Student: Which surface of the target does this binder cover?

Tutor: The target is a DUF4287 domain-containing protein from Micrococcales. A 70-residue helical minibinder lies across its helices, the face of several strands and the neighboring loops. All structures and binding effects here are computed predictions, not laboratory measurements.

Student: The target sequence is: MSSTWIAQPTVDDATVTASTGRGWDEWVALIDAGPGPEAGHTAIARWLVDAHAVDAWWAQSVTVGYERIRGLRLPGQMPDGTFSVSRSRRLRVQADTLRDALLDDALRRELLGEVETELLSRPTAKNLRFRVTHEGIETGIVAFTAEDAGDGTRLTVTHEKLPTPEEAEWWKAHWAEWLDGVGSNP

The starting binder, our first template, is: MLSDEELFAEAFRQMVERFPAAGADDDDAYEELLSFAGYMEDDEAKKAILEILKELSEDLYRRFKSYFFD

Predicted structure:
């Protein structure tokens, strides 16, 4: 009888079986009986290498899949339990222009609309970090990075310290849509 | 016997090699790499990751350098 999976593992069962010789339910049983769920990520991965001759990549992939199945780590979940999402887009705008707009309070407010922000990083940092408030509620930290990318700029938006996977999905969609809008305007 | 940090860095290298260069253009793949790298607490492990990325992808190198040290 299969155990209940809280979240989906990293790869499907056919893939993990073909690559490691064992399916997910078997790996879960072995890890539970071996190091156990409280051993932590590093100890489980080490055990897979040492006890089962799993190569380094599969040891990490099986450990993450185990953590997802047992609900110890969800997609996008960081070690402190919060969620991080990231979206990027290549834009024809110069990196310095994007940075200057994000550093100007009035222009940033126009760009972000109802997403309120307060600069946390130094203005000279490559990774411009802002505290986010949305609908009156402080909602994590967003970082903007503008990097040269050939003919234009890659703008990356990383939103950290999100409390739930549902909020992470909402903000992921928001930033994808926001980036599409930035790409349409000079 | 590799240290835990060296095993983690080697796993990261293999992960980047298995993903297409799409880490630059594939946000879901980038999120997976970022989540995996978030378990790096030690500056030497972070530097090892950056050396791997510099060899494999200038785009990812610059993005992770900003993430780790900015």
């Amino acid at each position: 009888m299969s155990s209940t999976w809280i979240a989906q593992p990293t790869v499907d069962d056919a893939t993990v079986t073909a690559s490691t010789g064992r399916g997910w339910d078997e790996w879960v049983a072995l890890i539970d009986a071996g190091p156990g769920p409280e051993a932590g990520h590093t100890a489980i991965a080490r055990w897979l290498v040492d006890a089962h001759a799993v190569d380094a990549w599969w040891a990490q992939s099986v450990t993450v899949g185990y953590e997802r199945i047992r609900g110890l780590r969800l997609p996008g979940q960081m070690p402190d339990g919060t969620f991080s999402v990231s979206r990027s887009r290549r834009l024809r705008v110069q990196a310095d222009t994007l940075r200057d707009a994000l550093l100007d309070d009035a222009l940033r407010r126009e760009l972000l609309g109802e997403v309120e922000t307060e600069l946390l990083s130094r203005p000279t940092a490559k990774n411009l970090r802002f505290r986010v408030t949305h609908e009156g509620i402080e909602t994590g930290i967003v970082a903007f990075t503008a990097e040269d990318a050939g003919d234009g700029t890659r703008l990356t938006v990383t939103h950290e310290k999100l409390p739930t996977p549902e909020e992470a999905e909402w903000w992921k969609a928001h930033w994808a849509e926001w980036l599409d809008g930035v790409g349409s305007n000079p | 016997m590799l240290s835990d940090e060296e095993l983690f860095a080697e796993a990261f290298r293999q992960m980047v090699e298995r993903f297409p260069a799409a880490g630059a253009d594939d946000d879901d793949a980038y999120e997976e790499l970022l989540s995996f790298a978030g378990y790096m607490e030690d500056d030497e492990a972070k530097k090892a990751i950056l050396e791997i990325l510099k060899e494999l992808s200038e785009d990812l190198y610059r993005r992770f350098k900003s993430y780790f040290f900015d």

Each candidate makes replacements in the template, the best binder so far. Would Asp27Gln/Asp28Val help or hurt the interaction?

Tutor: Hurt, by prediction. In the binder's second helix, Asp27 hydrogen-bonds to the target's Ser88, and Asp28 forms a salt bridge with the target's Arg87. The candidate has no reliable modelled placement. Losing two negative charges beside an arginine may matter, but the replacements cannot be judged separately.

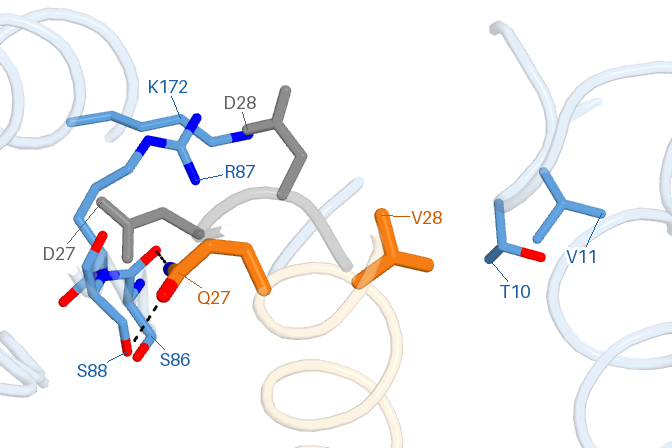
Asp27Gln/Asp28Val near the target's Ser86, Arg87 and Ser88, with old side chains gray, new ones orange and target residues blue. These views use one predicted model apiece and draw its polar contacts as dashes; the text follows the consensus of the predictions, so the two can differ.

Student: Does Gln14Met bind more tightly or more loosely than the template?

Tutor: Neither; it is predicted to bind about as well. Gln14, in the first helix, rests against the target's Trp57 and hydrogen-bonds to its backbone. Methionine keeps only the packing, which suggests the bond is dispensable. The template stays.

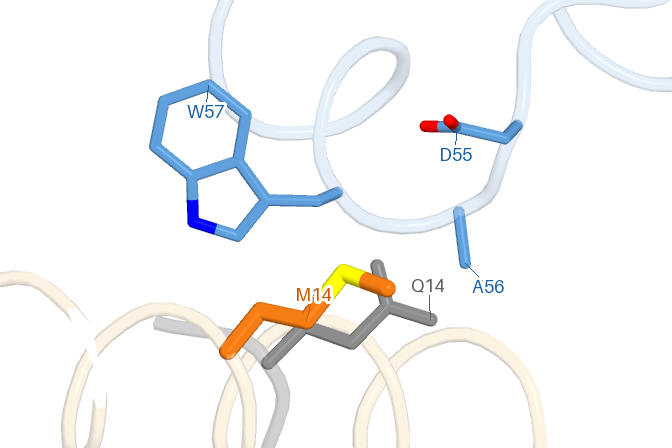
Gln14Met beside the target's Ala56 and Trp57.

Student: If we make Asp4Asn, do we lose affinity?

Tutor: No, predicted affinity is kept, and the template is unchanged. This first-helix residue still touches the target's Thr42, while its salt bridge to the target's Arg46 becomes a hydrogen bond. A neutral polar partner seems sufficient.

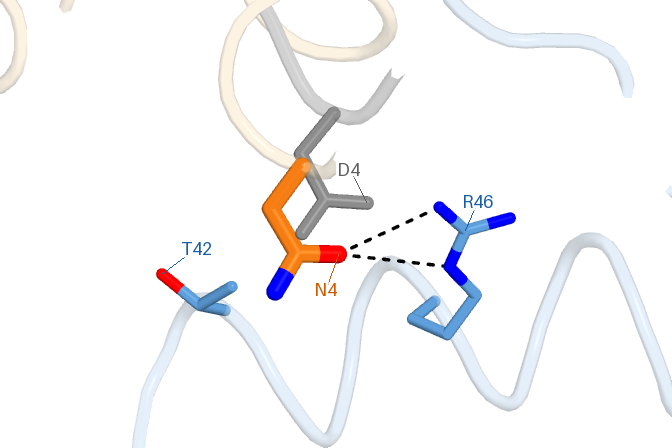
Asp4Asn with the target's Thr42 and Arg46.

Student: Would Arg18Asn/Ala24Val help or hurt?

Tutor: Neither, really, in the model. Asparagine lies against the target's Trp57 as arginine did. In the binder's following loop, Val24 loses alanine's backbone hydrogen bond to the target's Arg154. Small gains and losses elsewhere may cancel, and neither replacement is adopted.

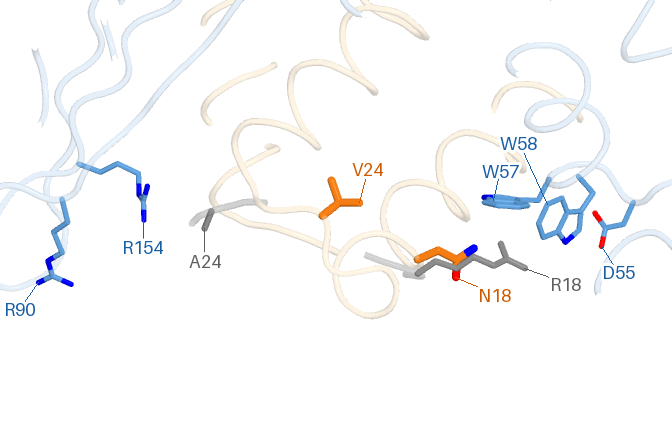
Arg18Asn/Ala24Val with the target's Trp57 and Arg154.

Student: Is binding tighter or looser with Leu7Met/Met40Tyr/Ile49Leu?

Tutor: Tighter, by prediction, so this becomes the template. In the first helix, Leu7 touches the target's Arg46, Val49 and Ala56; flexible methionine trades Ala56 for Ala45. Binder positions 40 and 49 make no lasting target contact before or after. A better fit at position 7 is plausible, but no single replacement can take the credit.

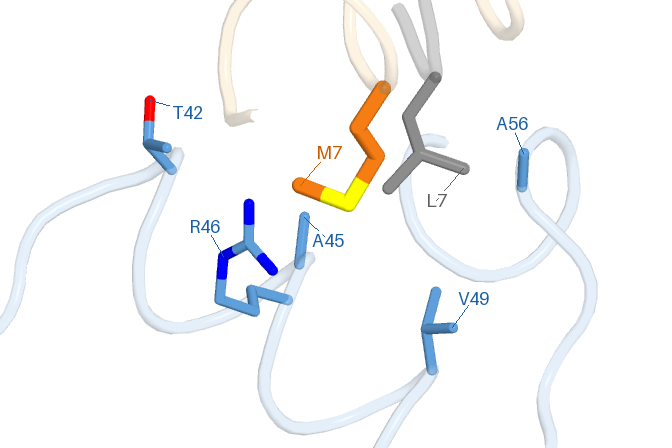
Leu7Met among the target's Ala45, Arg46, Val49 and Ala56.

Student: Does Ser35Trp/Tyr67Phe cost us affinity?

Tutor: No, we gain predicted affinity, and both are carried forward. Ser35, in the second helix, hydrogen-bonds to the target's Arg73 and Gln77 backbone. Tryptophan instead spreads over the target's Pro75, Gly76 and Met78 and bonds to its Ser84 backbone. In the fourth helix, Phe67 gives up tyrosine's hydrogen bond to the target's Glu160 but still packs against it and Thr158. The broad indole ring may help by covering the loop, though this pair cannot establish that.

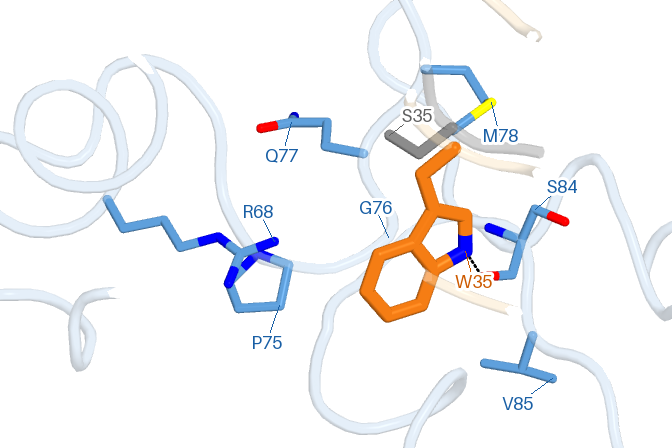
Ser35Trp beside the target's Pro75, Gly76, Met78 and Ser84.

Student: Would Ala24Val/Trp35Asn/Asp70Asn help or hurt?

Tutor: Hurt, the prediction says. Asn35 touches only the target's Gly76, losing most of tryptophan's coverage. Val24 loses a marginal contact with the target's Arg154, while Asn70, at the binder's tail, adds bonds to the target's Lys126 and Asn127 backbone. The missing ring is a likely cause, although not isolated.

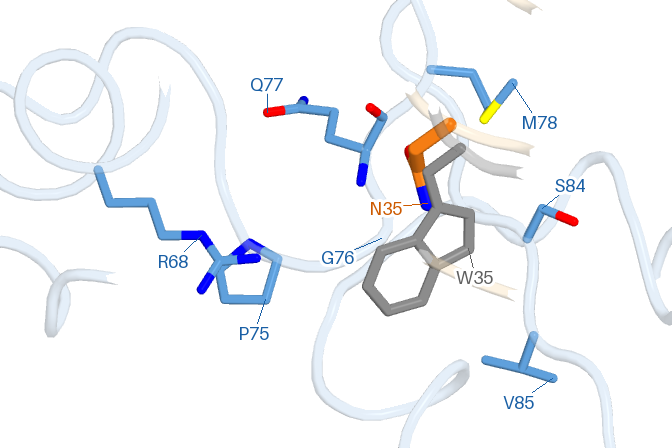
Trp35Asn with the target's Pro75, Gly76, Met78 and Ser84.

Student: Does Glu31Ile bind more tightly or more loosely?

Tutor: Far more loosely, as modelled. From the second helix, Glu31 forms salt bridges with the target's Arg87 and Lys172 and hydrogen-bonds to its Ser86 backbone. Isoleucine packs along the target's strand from Ser84 to Ser86 but makes none of those bonds. Nonpolar contact apparently cannot replace a carboxylate here.

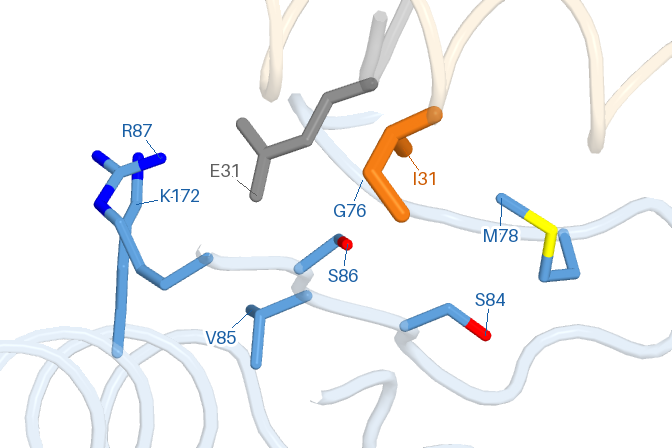
Glu31Ile near the target's Ser86, Arg87 and Lys172.

Student: If we make Ser66Asn, does affinity fall?

Tutor: No, it is predicted to rise, and Asn66 joins the template. This fourth-helix position keeps its hydrogen bond to the target's Glu147 and now also touches the target's Lys126. The longer amide probably reaches extra surface while still satisfying its polar partner.

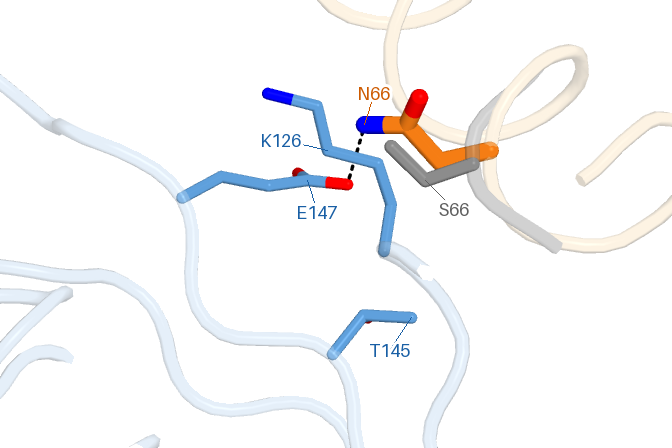
Ser66Asn with the target's Lys126 and Glu147.

Student: Would Trp35Thr help or hurt?

Tutor: Hurt greatly, by prediction. Threonine retains contact with the target's Met78 but loses Pro75, Gly76 and the bond to the Ser84 backbone. This replacement stands alone, so it is direct support for tryptophan, whose size presumably lets it span loop and strand.

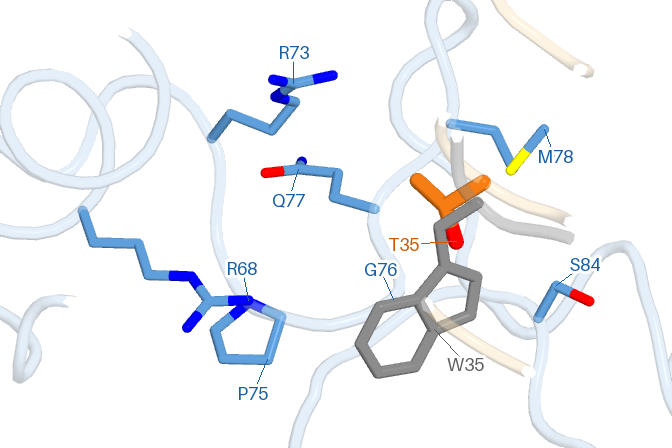
Trp35Thr with the target's Pro75, Gly76, Met78 and Ser84.

Student: On the template carrying Asn66, is Glu31Ile tighter or looser?

Tutor: Again far looser in the model. The salt bridges to the target's Arg87 and Lys172 and the bond to its Ser86 disappear. As before, the binder's Trp35 also loses the target's Pro75 and Gly76, so Glu31 may help seat its neighbor one helical turn away.

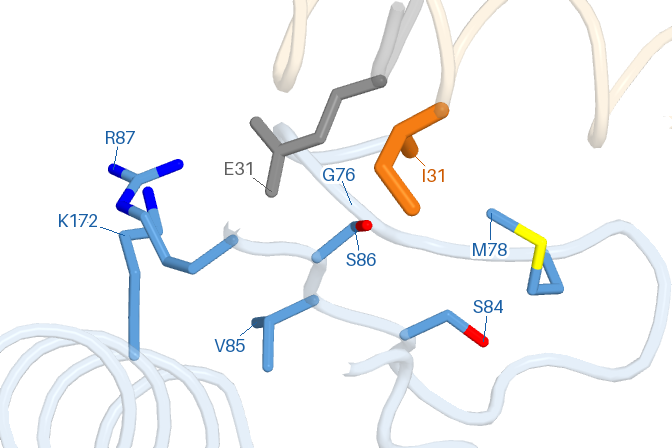
Glu31Ile with the target's Gly76, Ser86, Arg87 and Lys172.

Student: Do we lose affinity with Trp35Thr/Phe68Tyr/Asp70Asn?

Tutor: Yes, predicted affinity falls. Thr35 only grazes the target loop that tryptophan covers. Binder position 68 has no stable target contact either way, and Asn70 keeps the target's Lys126 but loses Ala125 and Asn127. The contacts do not explain why the drop is milder than with Trp35Thr alone.

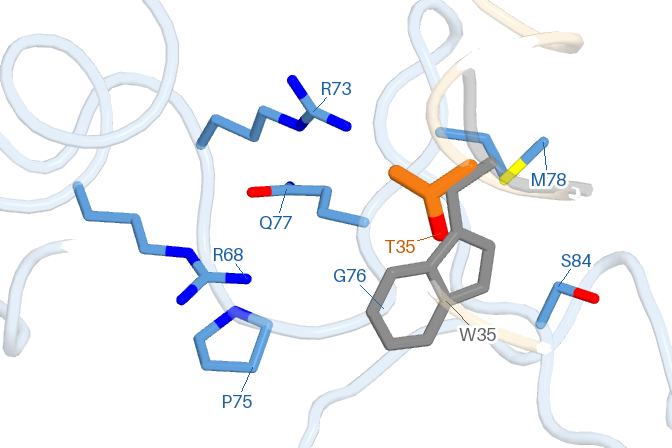
Trp35Thr near the target's Arg73, Gly76, Gln77 and Met78.

Student: Would Met7Ile/Trp35Asn/Phe67Arg help or hurt?

Tutor: The predicted harm is large. Ile7 keeps the target's Val49 but loses Ala45 and Arg46. Asn35 preserves most of tryptophan's partners, losing the target's Pro75. Arg67 gains a salt bridge to the target's Glu160, but gives up phenylalanine's packing on Ala143, Thr158 and Glu160 and its backbone bond to Asn127. The new charge pair seems unable to repay the combined losses.

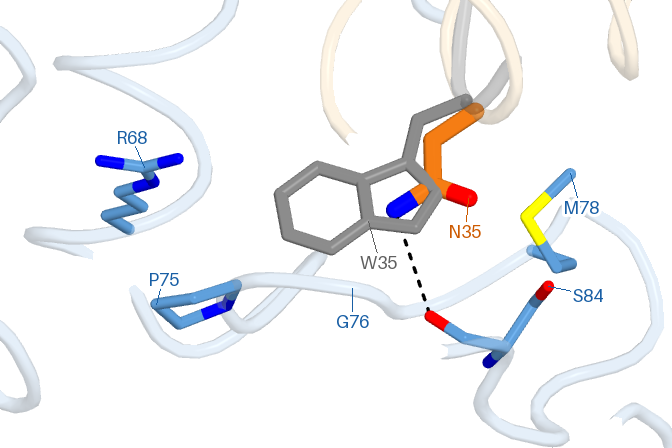
Trp35Asn beside the target's Pro75, Gly76, Met78 and Ser84.

Student: Does Asp26Thr/Phe36Met/Phe67Leu bind more tightly or more loosely?

Tutor: Far more loosely, by prediction, with no dependable arrangement of the complex. In the template, the binder's loop residue Asp26 pairs with the target's Arg154, its Phe36 rests on the target's Gln60, and its Phe67 covers the target's strands. A charge and two aromatic rings go together, so the cause is unresolved.

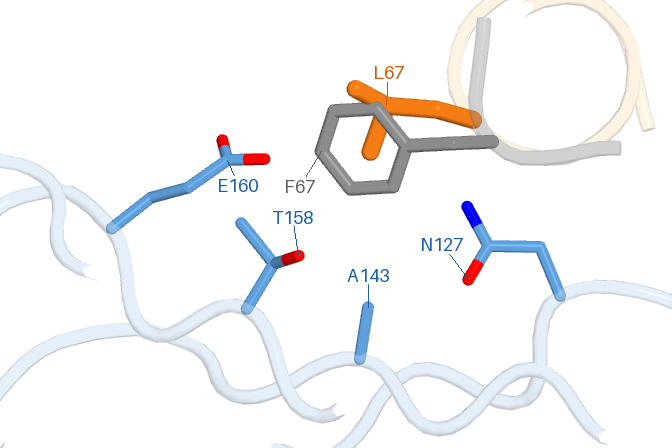
Phe67Leu with the target's Asn127, Ala143, Thr158 and Glu160.

Student: If we make Gly38Ser, do we lose affinity?

Tutor: Yes, computed affinity falls. Gly38, in the second helix, just brushes the target's Met78 and Pro79. Serine packs against both and hydrogen-bonds to the target's Arg73, yet the binder's Asn66 loses its bond to the target's Glu147. A side chain here might nudge the binder out of position, but the local contacts alone do not explain the decline.

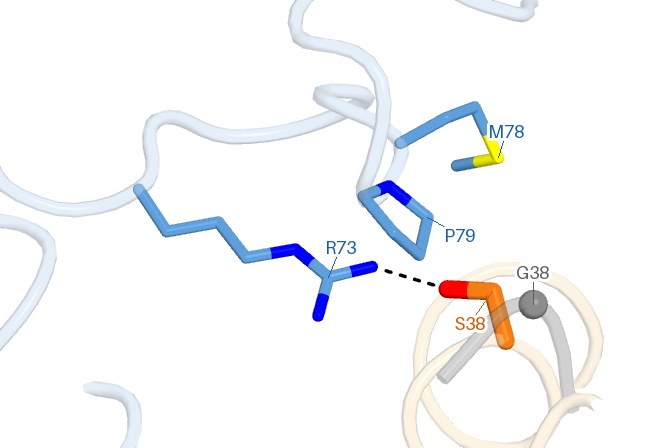
Gly38Ser beside the target's Arg73, Met78 and Pro79.

Student: Would Asp28Leu/Leu34Glu help or hurt?

Tutor: Hurt a great deal, in the prediction, and the candidate's placement is too uncertain to read contacts from. Leucine cannot make Asp28's salt bridge to the target's Arg87. The binder's Leu34 lightly touches the target's Ser86 and Thr158, where glutamate might bury an unpaired charge. Either could contribute.

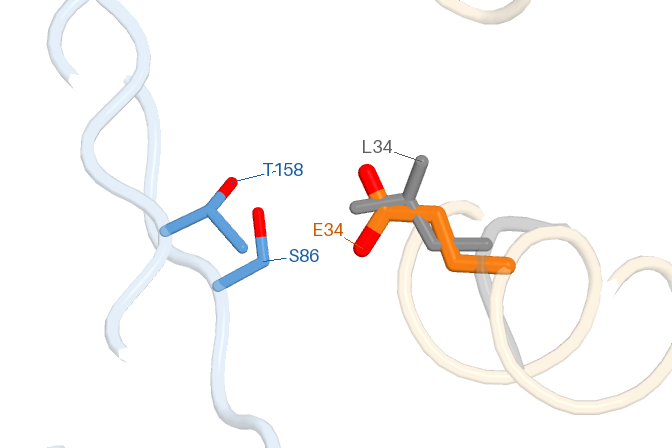
Leu34Glu near the target's Ser86 and Thr158.

Student: Is Asp26Lys tighter or looser than the template?

Tutor: Far looser, as predicted. The salt bridge to the target's Arg154 gives way to two positive charges close together. The binder's Trp35 also loses its hold on the target's Pro75, Gly76 and Ser84, suggesting that repulsion disturbs the wider interface.

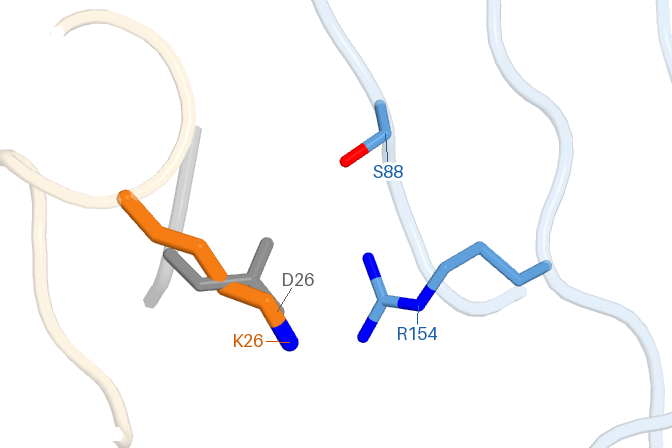
Asp26Lys with the target's Ser88 and Arg154.

Student: Which design comes out best overall?

Tutor: The template carrying Leu7Met/Ser35Trp/Met40Tyr/Ile49Leu/Ser66Asn/Tyr67Phe. It is predicted to bind far better than the start, with a confidently modelled interface.

Its sequence is: MLSDEEMFAEAFRQMVERFPAAGADDDDAYEELLWFAGYYEDDEAKKALLEILKELSEDLYRRFKNFFFD

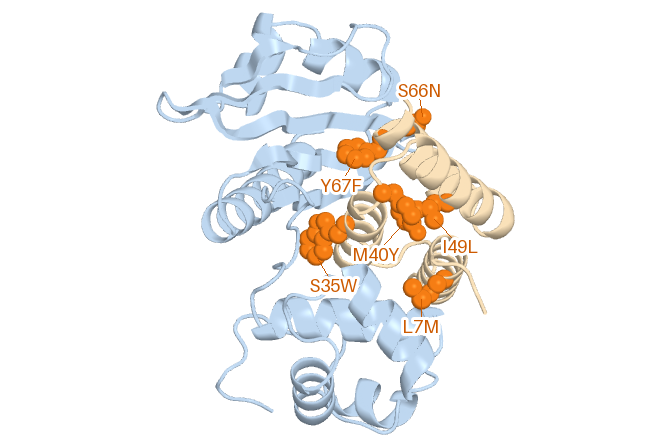
The final complex, with the target pale blue, the binder pale orange and side chains that differ from the start as orange spheres.

Student: What does this target want from a binder?

Tutor: The predictions favor acidic residues facing its positive charges: Glu31 for the target's Arg87 and Lys172, and Asp26 for its Arg154. They also favor a large aromatic, Trp35, over the target's Pro75, Gly76 and Met78, and a polar amide, Asn66, reaching its Lys126 and Glu147.

Keeping the binder's Asp27, Asp28, Met7 and Phe67 looks sensible, though that evidence comes from combined replacements. Its positions 4, 14 and 18 tolerate the alternatives tried. The predictions argue against a nonpolar residue at binder position 31, a positive charge at 26, a small side chain at 35, and serine in place of Gly38.